# Designing a minibinder for an arginine-rich surface

The target is a bacterial group II intron maturase-specific domain-containing protein, or possibly one domain of it: MRRPANHRIAGRQARSLLAKRLPGSRRSTVRQHLARSQRIAELIWRRWHVGPGQWRLKHLRWYLLTRTAHLGSGTRYRHWLTVRLLIVALDKDSWIERLDGPWVRPSGERGELKPGRPPNLPSPPSDWDSGP

The starting minibinder has 93 residues: GLGEEELEELLGAMADAVTEKIMDKYAERVEELADRISDEREIRRGFEKILRNAKRKVERELAGIPLKRKKAEEKVRKFEEAFRTVGEDFINR

Modelled complex:
């Protein structure tokens, strides 16, 4: 994936990564993941001028630590779910266990992150969070 | 959500969505400020003005959401703390 020239291209790259893997559903949960992935990539580009193809673990950790710090724990968990989808879409599943923090559970409690590959993305996303 | 706990979570999520939009909009203004001005003292003064405006905007928008007063105040405090961290990222990059 080419290095994007601006934040809009970076955002489209991330949105496209998830759109190819998620069902074609118009459910609000799917739309929220797509919009959030676009926003995450735009914010990372503004800071480091990289797109999803150049992401390192530090970029996603920065997003979770700094851009979600003011959010309630349930909202923060939903941001984590989007980040996890992006990690799987980039075939970087080993990063998941290295991103422990208050976002890994809706309660805000840290958890033991399990090693190994997470399951593939679900076909229907009906059991994903339905945040705003 | 018909239960009280579920309603509180929904209202909290609505508030969070509002603060995300405001954070993005006003953080972009900090980025523009830091790109245009080389004097750090002038950047810092401008940052405090932008933060004041962002806080006021959060307060106005949250007033339209029926949150408990204590919850709304907590979200404003957390917003300010997070905004300072985000602002430092642009000022020091």
């Amino acid at each position: 994936m080419r290095r994007p020239a601006n934040h809009r291209i970076a955002g489209r790259q991330a949105r496209s990564l998830l759109a190819k893997r998620l069902p074609g559903s118009r459910r609000s949960t799917v739309r929220q993941h797509l919009a959030r992935s676009q926003r995450i990539a735009e914010l990372i580009w503004r800071r480091w001028h990289v797109g999803p193809g150049q992401w390192r673990l530090k970029h996603l950790r920065w997003y979770l630590l700094t851009r979600t710090a003011h959010l309630g724990s349930g909202t923060r968990y939903r941001h984590w779910l989007t980040v996890r989808l992006l990690i799987v879409a980039l075939d970087k599943d080993s990063w998941i266990e290295r991103l422990d923090g208050p976002w890994v559970r809706p309660s805000g409690e840290r958890g033991e992150l399990k090693p190994g590959r997470p399951p593939n993305l679900p076909s229907p996303p009906s059991d994903w969070d339905s945040g705003p | 959500g018909l239960g009280e706990e579920e309603l509180e979570e929904l209202l909290g999520a609505m508030a969070d969505a509002v603060t995300e939009k405001i954070m993005d909009k006003y953080a972009e203004r900090v980025e523009e400020l830091a790109d245009r001005i080389s004097d750090e003292r002038e950047i810092r003064r401008g940052f405090e003005k932008i933060l004041r405006n962002a806080k006021r905007k959060v307060e106005r928008e949250l007033a339209g959401i029926p949150l408990k007063r204590k919850k709304a105040e907590e979200k404003v405090r957390k917003f300010e703390e997070a905004f300072r961290t985000v602002g430092e990222d642009f000022i020091n990059r």

The site combines the target's helical residues R39, R46, R47, W62, T66, R67, T75 and H79 with a loop carrying H70, L71 and G72. The binder meets it with helices 1 and 3. Every structure here is modelled, and every statement about binding rests on computation rather than experiment. Each mutant is made from, and compared with, the baseline: the best design so far.

## The paired helices

Q: What does E20M do in helix 1?

A: It is expected to enhance affinity. Glutamate forms a salt bridge with target R39, hydrogen-bonds to H79 and rests against L71. Methionine instead lies against R39 and H79, suggesting that nonpolar packing is worth more here than those polar bonds. E20M enters the baseline.

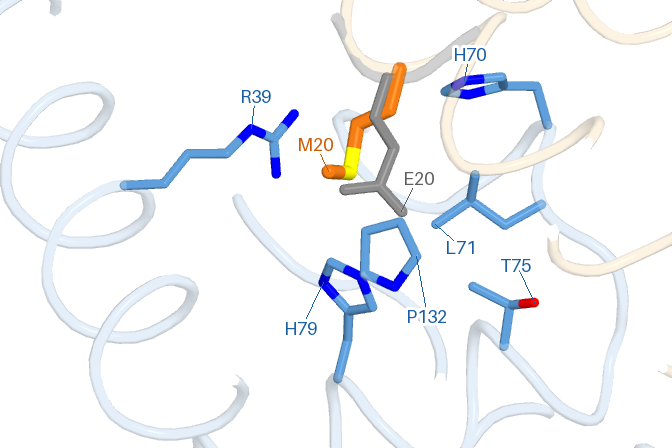
E20M near target R39, L71 and H79, with the old side chain gray, the new one orange and target residues blue. Dashes in these pictures mark polar contacts in a single prediction; the discussion ignores those that don't recur across predictions.

Q: And F90Y, on helix 3?

A: This replacement is expected to enhance affinity and is kept. Phenylalanine has no lasting target contact, whereas tyrosine grazes target R47 and R67, and binder D89 gains a salt bridge with R47. The added hydroxyl may suit these polar surroundings.

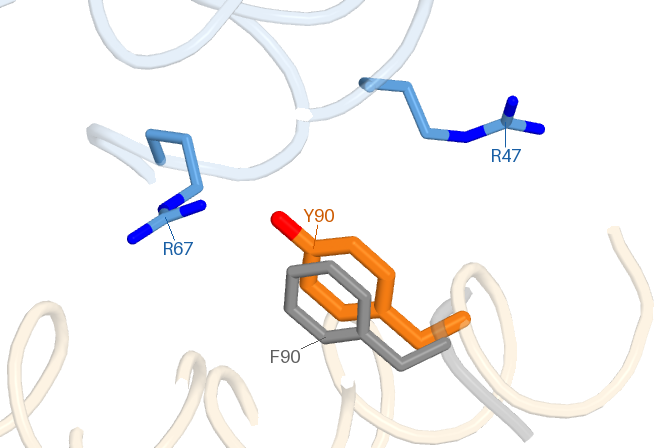
F90Y beside target R47 and R67.

Q: What if E28D shortens an acid on helix 1?

A: That is expected to reduce affinity, so E28 stays. Both acids pair with target R46, but only glutamate also packs against it. Charge alone seems insufficient here.

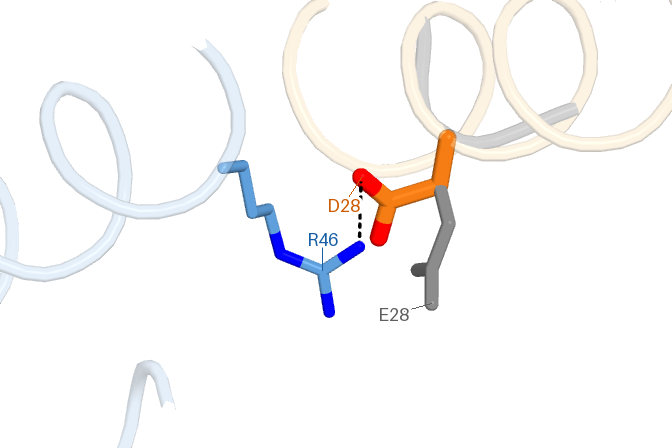
E28D beside target R46, with the old binder laid onto the new pose.

Q: How does K75W fare in helix 3?

A: It is expected to reduce affinity greatly and is dropped. Lysine only brushes target G72, yet with tryptophan the binder cannot be placed reliably. The large ring might crowd the target's loop, but the contacts do not establish a cause.

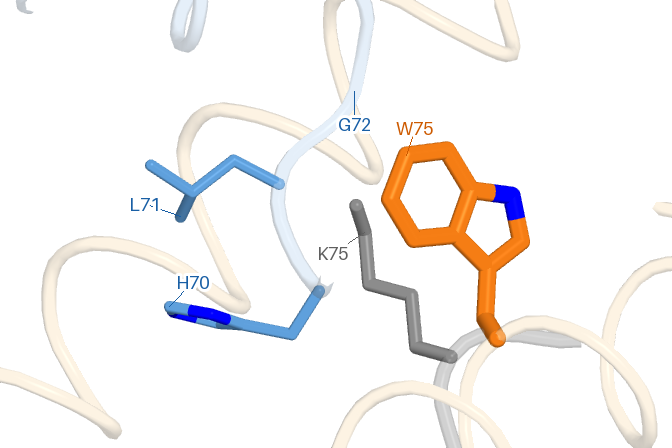
K75W near target H70, L71 and G72.

Q: What happens when A13E and M20E add acids to helix 1?

A: Together they are expected to reduce affinity, and neither is kept. Alanine skims target T75, while E13 packs and forms a salt bridge with target R78. E20 recovers its polar bonds but loses methionine's packing against target R39 and H79. The earlier E20M result points to this reversal as a cost; the effect of A13E alone is unknown.

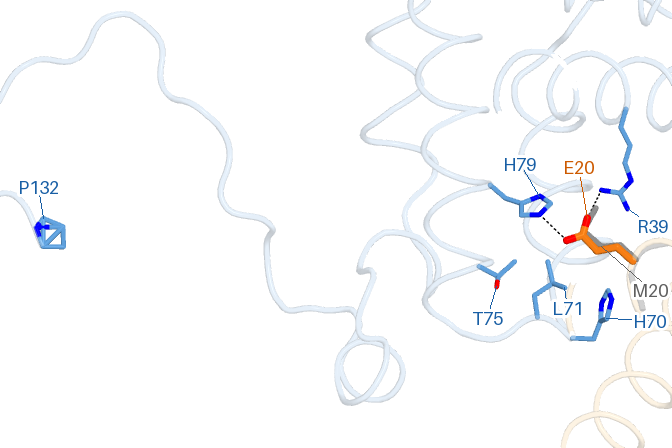
M20E near target R39, L71 and H79.

## The margins of the interface

Q: What about K75R with F79L?

A: The pair is expected to reduce affinity sharply, leaving the baseline as it is. Binder K75 and F79 make only glancing contact with target G72 and H70, respectively, and the mutant has no dependable docking position. Such light contacts explain little, and neither replacement can be singled out.

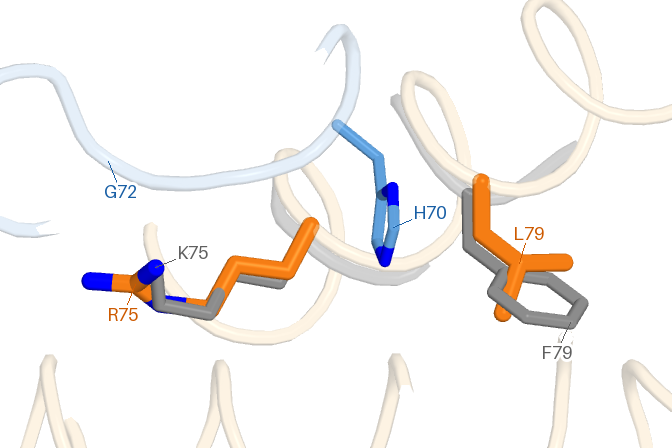
K75R and F79L near target H70 and G72, with the mutant laid onto the earlier pose.

Q: What does L67M do in a binder loop?

A: Affinity is expected to stay about the same. Neither side chain holds a contact with the target, which fits a neutral result. The baseline retains leucine.

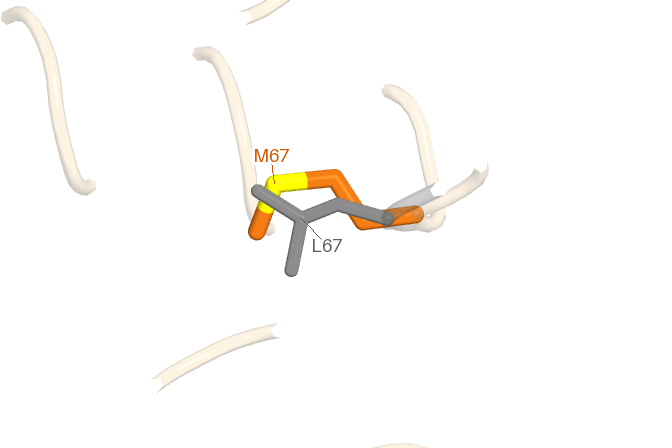
L67M, with no target residue close enough to be drawn.

## Around target R46 and R47

Q: Suppose E28L and E31M make two acidic positions nonpolar?

A: The combination is expected to enhance affinity, and both replacements join the baseline. The glutamates' salt bridges with target R46 disappear, and leucine and methionine both lie against that arginine. Binder Y90 also gains packing against target R47 and a hydrogen bond to R67. Arginine has a hydrocarbon stem as well as a charged tip, and covering it may be worth more than salt bridges that compete with water. Neither replacement can be credited alone.

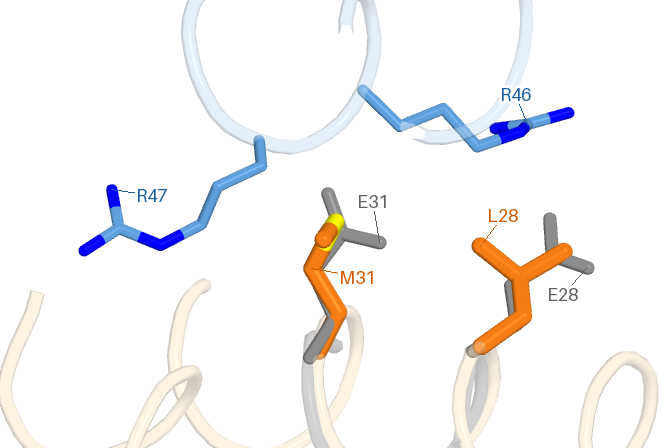
E28L and E31M beside target R46 and R47.

Q: What follows from D89P, late in helix 3?

A: Proline is expected to reduce affinity greatly, so it is discarded. It keeps aspartate's packing against target R47 but loses the salt bridge there and the hydrogen bond to W62. Binder Y90 loses its contacts too, as does binder E9 its salt bridge with target R78. Lacking a backbone amide hydrogen, proline may also distort the helix.

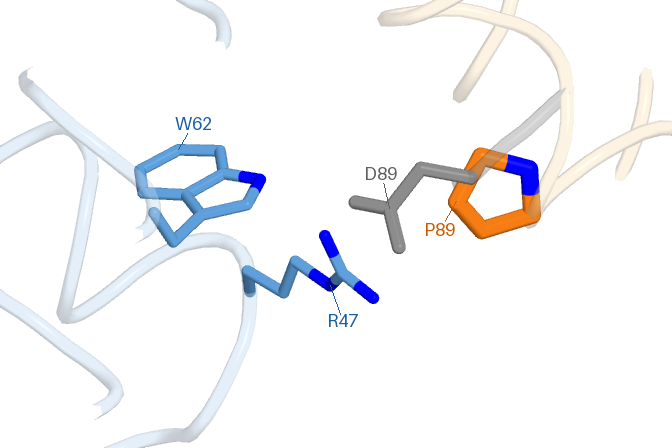
D89P beside target R47 and W62.

## Across the middle of the site

Q: How does M20Q compare with the baseline?

A: It is expected to reduce affinity substantially, and M20 stays. Methionine nestles against target R39, L71 and H79, whereas glutamine hydrogen-bonds to H70. Binder T19 loses its own bond to H70, and binder E9 its bridge to target R78. Since glutamate also trails methionine, this position appears to prefer a nonpolar side chain.

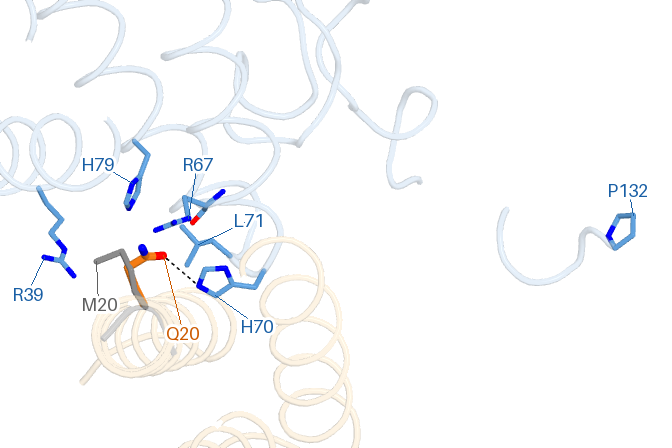
M20Q among target R39, H70, L71 and H79.

Q: What does an aromatic ring do in D89F?

A: This mutant is expected to reduce affinity severely and is set aside. Aspartate bonds to target R47 and W62, while phenylalanine yields no trustworthy arrangement of the complex. Like proline, it cannot supply those polar bonds, a plausible shared cause.

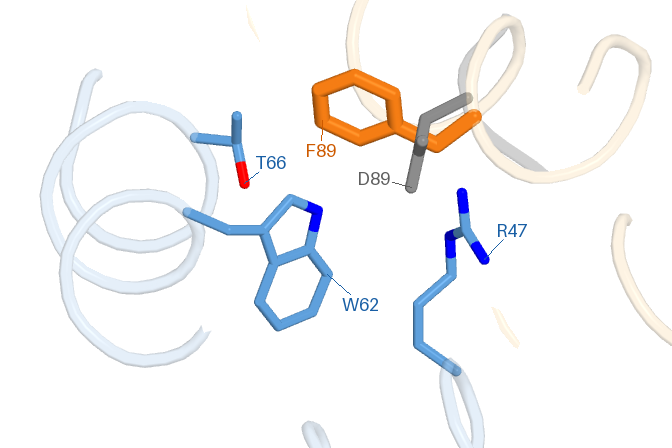
D89F near target R47, W62 and T66, with the mutant laid onto the earlier pose.

Q: And D24E, which lengthens an acid by one carbon?

A: It is expected to reduce affinity greatly, so D24 remains. Aspartate bridges target R39 and R67; glutamate keeps only the R39 bridge and approaches the like charge of target E42. Binder M20 also trades packing against target R39 for Y63. The extra length probably misplaces the charge.

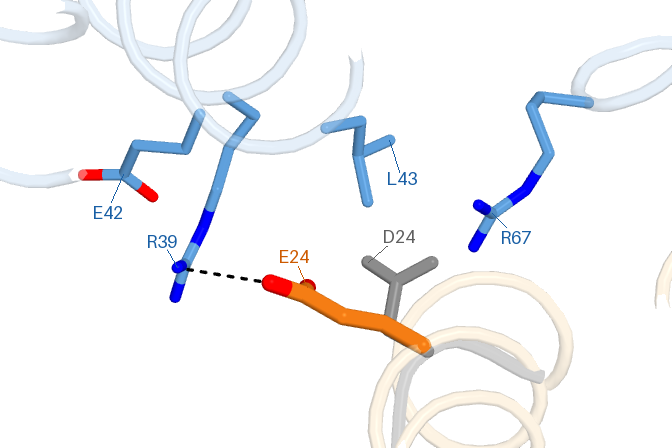
D24E among target R39, E42, L43 and R67.

Q: What comes of combining D24F and V86I?

A: They are expected to reduce affinity steeply, and both are dropped. In the baseline, D24 pairs with target R39 and R67, and V86 rests against target T66 and R67. The mutant cannot be positioned with confidence. Losing the acid is a reasonable suspect, but the larger isoleucine may contribute.

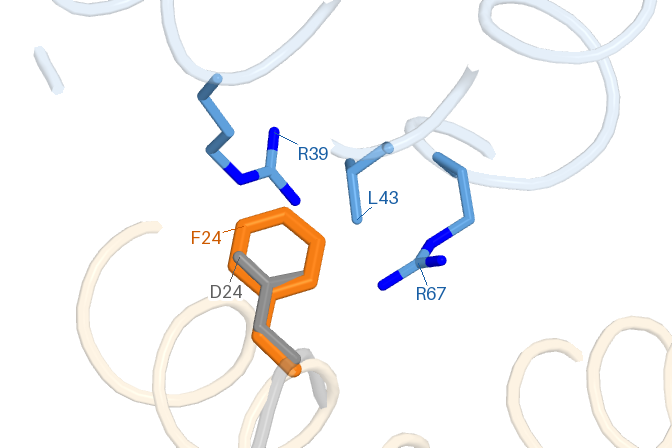
D24F near target R39, L43 and R67, with the mutant laid onto the earlier pose.

## The packing faces of helices 1 and 3

Q: What is the effect of A82D?

A: Aspartate here is expected to reduce affinity greatly and is not kept. Alanine sits against target H70, and the mutant has no reliable bound model. The space may be too tight for a larger, charged group.

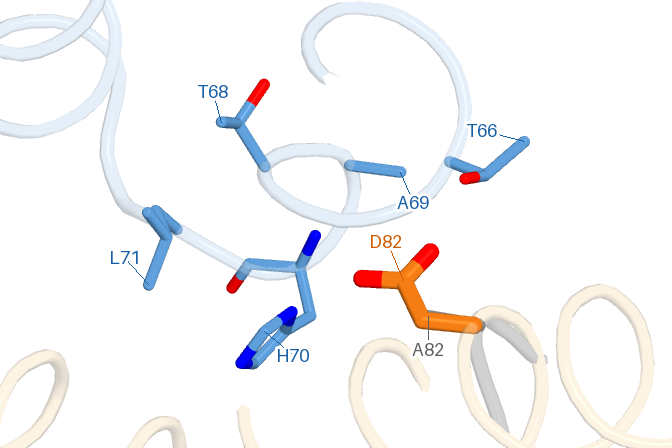
A82D near target T66, A69 and H70, with the mutant laid onto the earlier pose.

Q: How about L28F?

A: Affinity is expected to be essentially unchanged, and L28 stays. Both side chains lean on target R46, although the mutant loses the bridge from binder E9 to target R78. Position 28 seems to accept different nonpolar shapes.

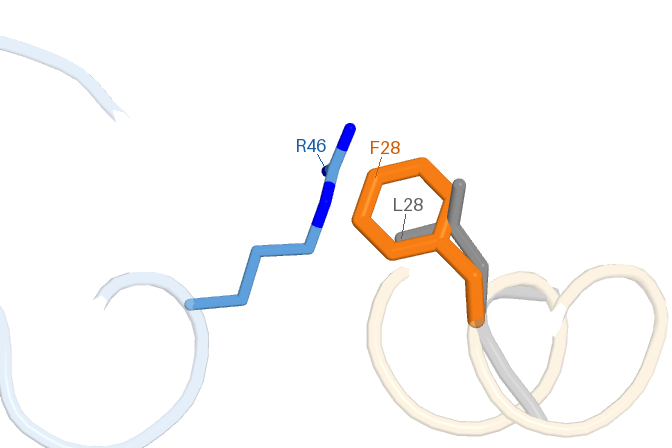
L28F beside target R46.

Q: What do A82L and R93Q do together?

A: They are expected to reduce affinity sharply, so neither is retained. Binder A82 contacts target H70 and binder R93 contacts target R47, but the mutant's placement is uncertain. Crowding at position 82 would agree with A82D, though R93Q may share the blame.

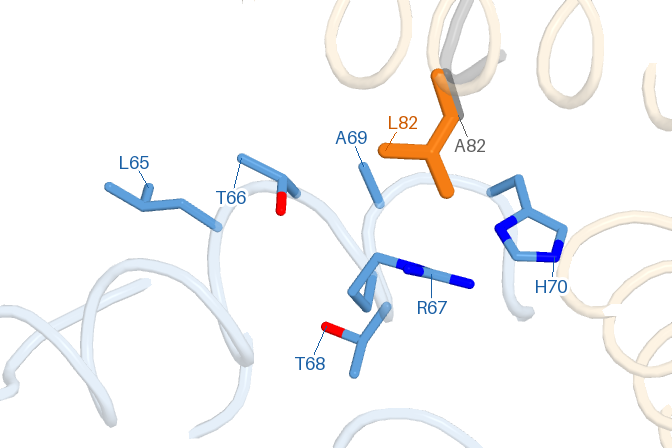
A82L near target T66, A69 and H70, with the mutant laid onto the earlier pose.

Q: What if V86Y and D89Y put tyrosines along helix 3?

A: This pairing is expected to reduce affinity greatly, and the baseline stands. Valine fits against target T66 and R67 and aspartate bonds to target R47 and W62, whereas the mutant gives no convincing complex. Added bulk, lost charge or both could be responsible.

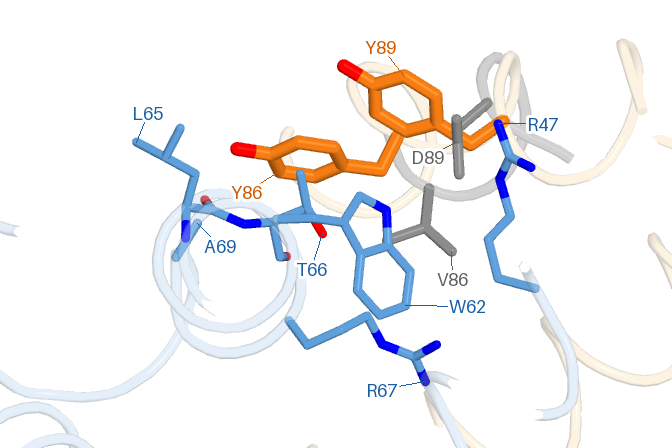
V86Y and D89Y near target R47, W62, T66 and R67, with the mutant laid onto the earlier pose.

## The whole interface

The best design carries E20M, E28L, E31M and F90Y. It is expected to have much higher affinity than the start, and its interface is modelled with confidence.

Its sequence is: GLGEEELEELLGAMADAVTMKIMDKYALRVMELADRISDEREIRRGFEKILRNAKRKVERELAGIPLKRKKAEEKVRKFEEAFRTVGEDYINR

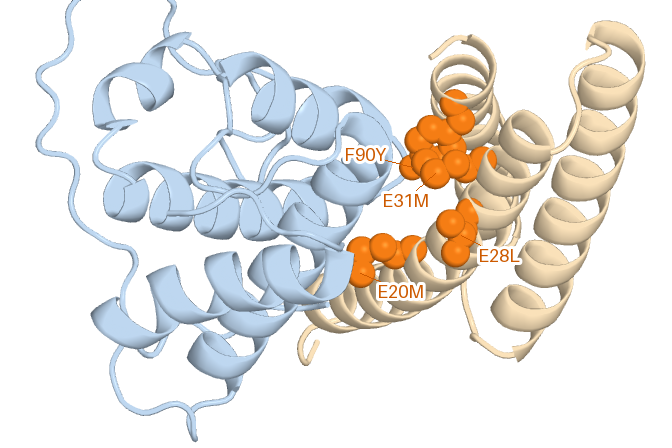
The final complex, with the target pale blue, the binder pale orange and side chains that differ from the start as orange spheres.

The predictions favor a mixture of nonpolar packing and precisely placed acids. On helix 1, that means methionine at 20 against target R39, L71 and H79, and a nonpolar pair at 28 and 31 against target R46, with leucine or phenylalanine serving at 28. Aspartate is favored at 24, between target R39 and R67, and at 89, beside target R47 and W62. Helix 3 does best with a small alanine at 82 and tyrosine at 90; valine remains at 86, where larger residues are tested only alongside other replacements. Binder D16, T19, M23 and K78 hold the target's H70 loop in the model, though their preferences are untested.

The predictions discourage polar residues at 20, a longer acid at 24, a shorter acid at 28, bulk or charge at 82, proline or aromatic rings at 89, and tryptophan at 75. On this surface, they favor treating each arginine both as a charge to pair with and as a surface to pack against.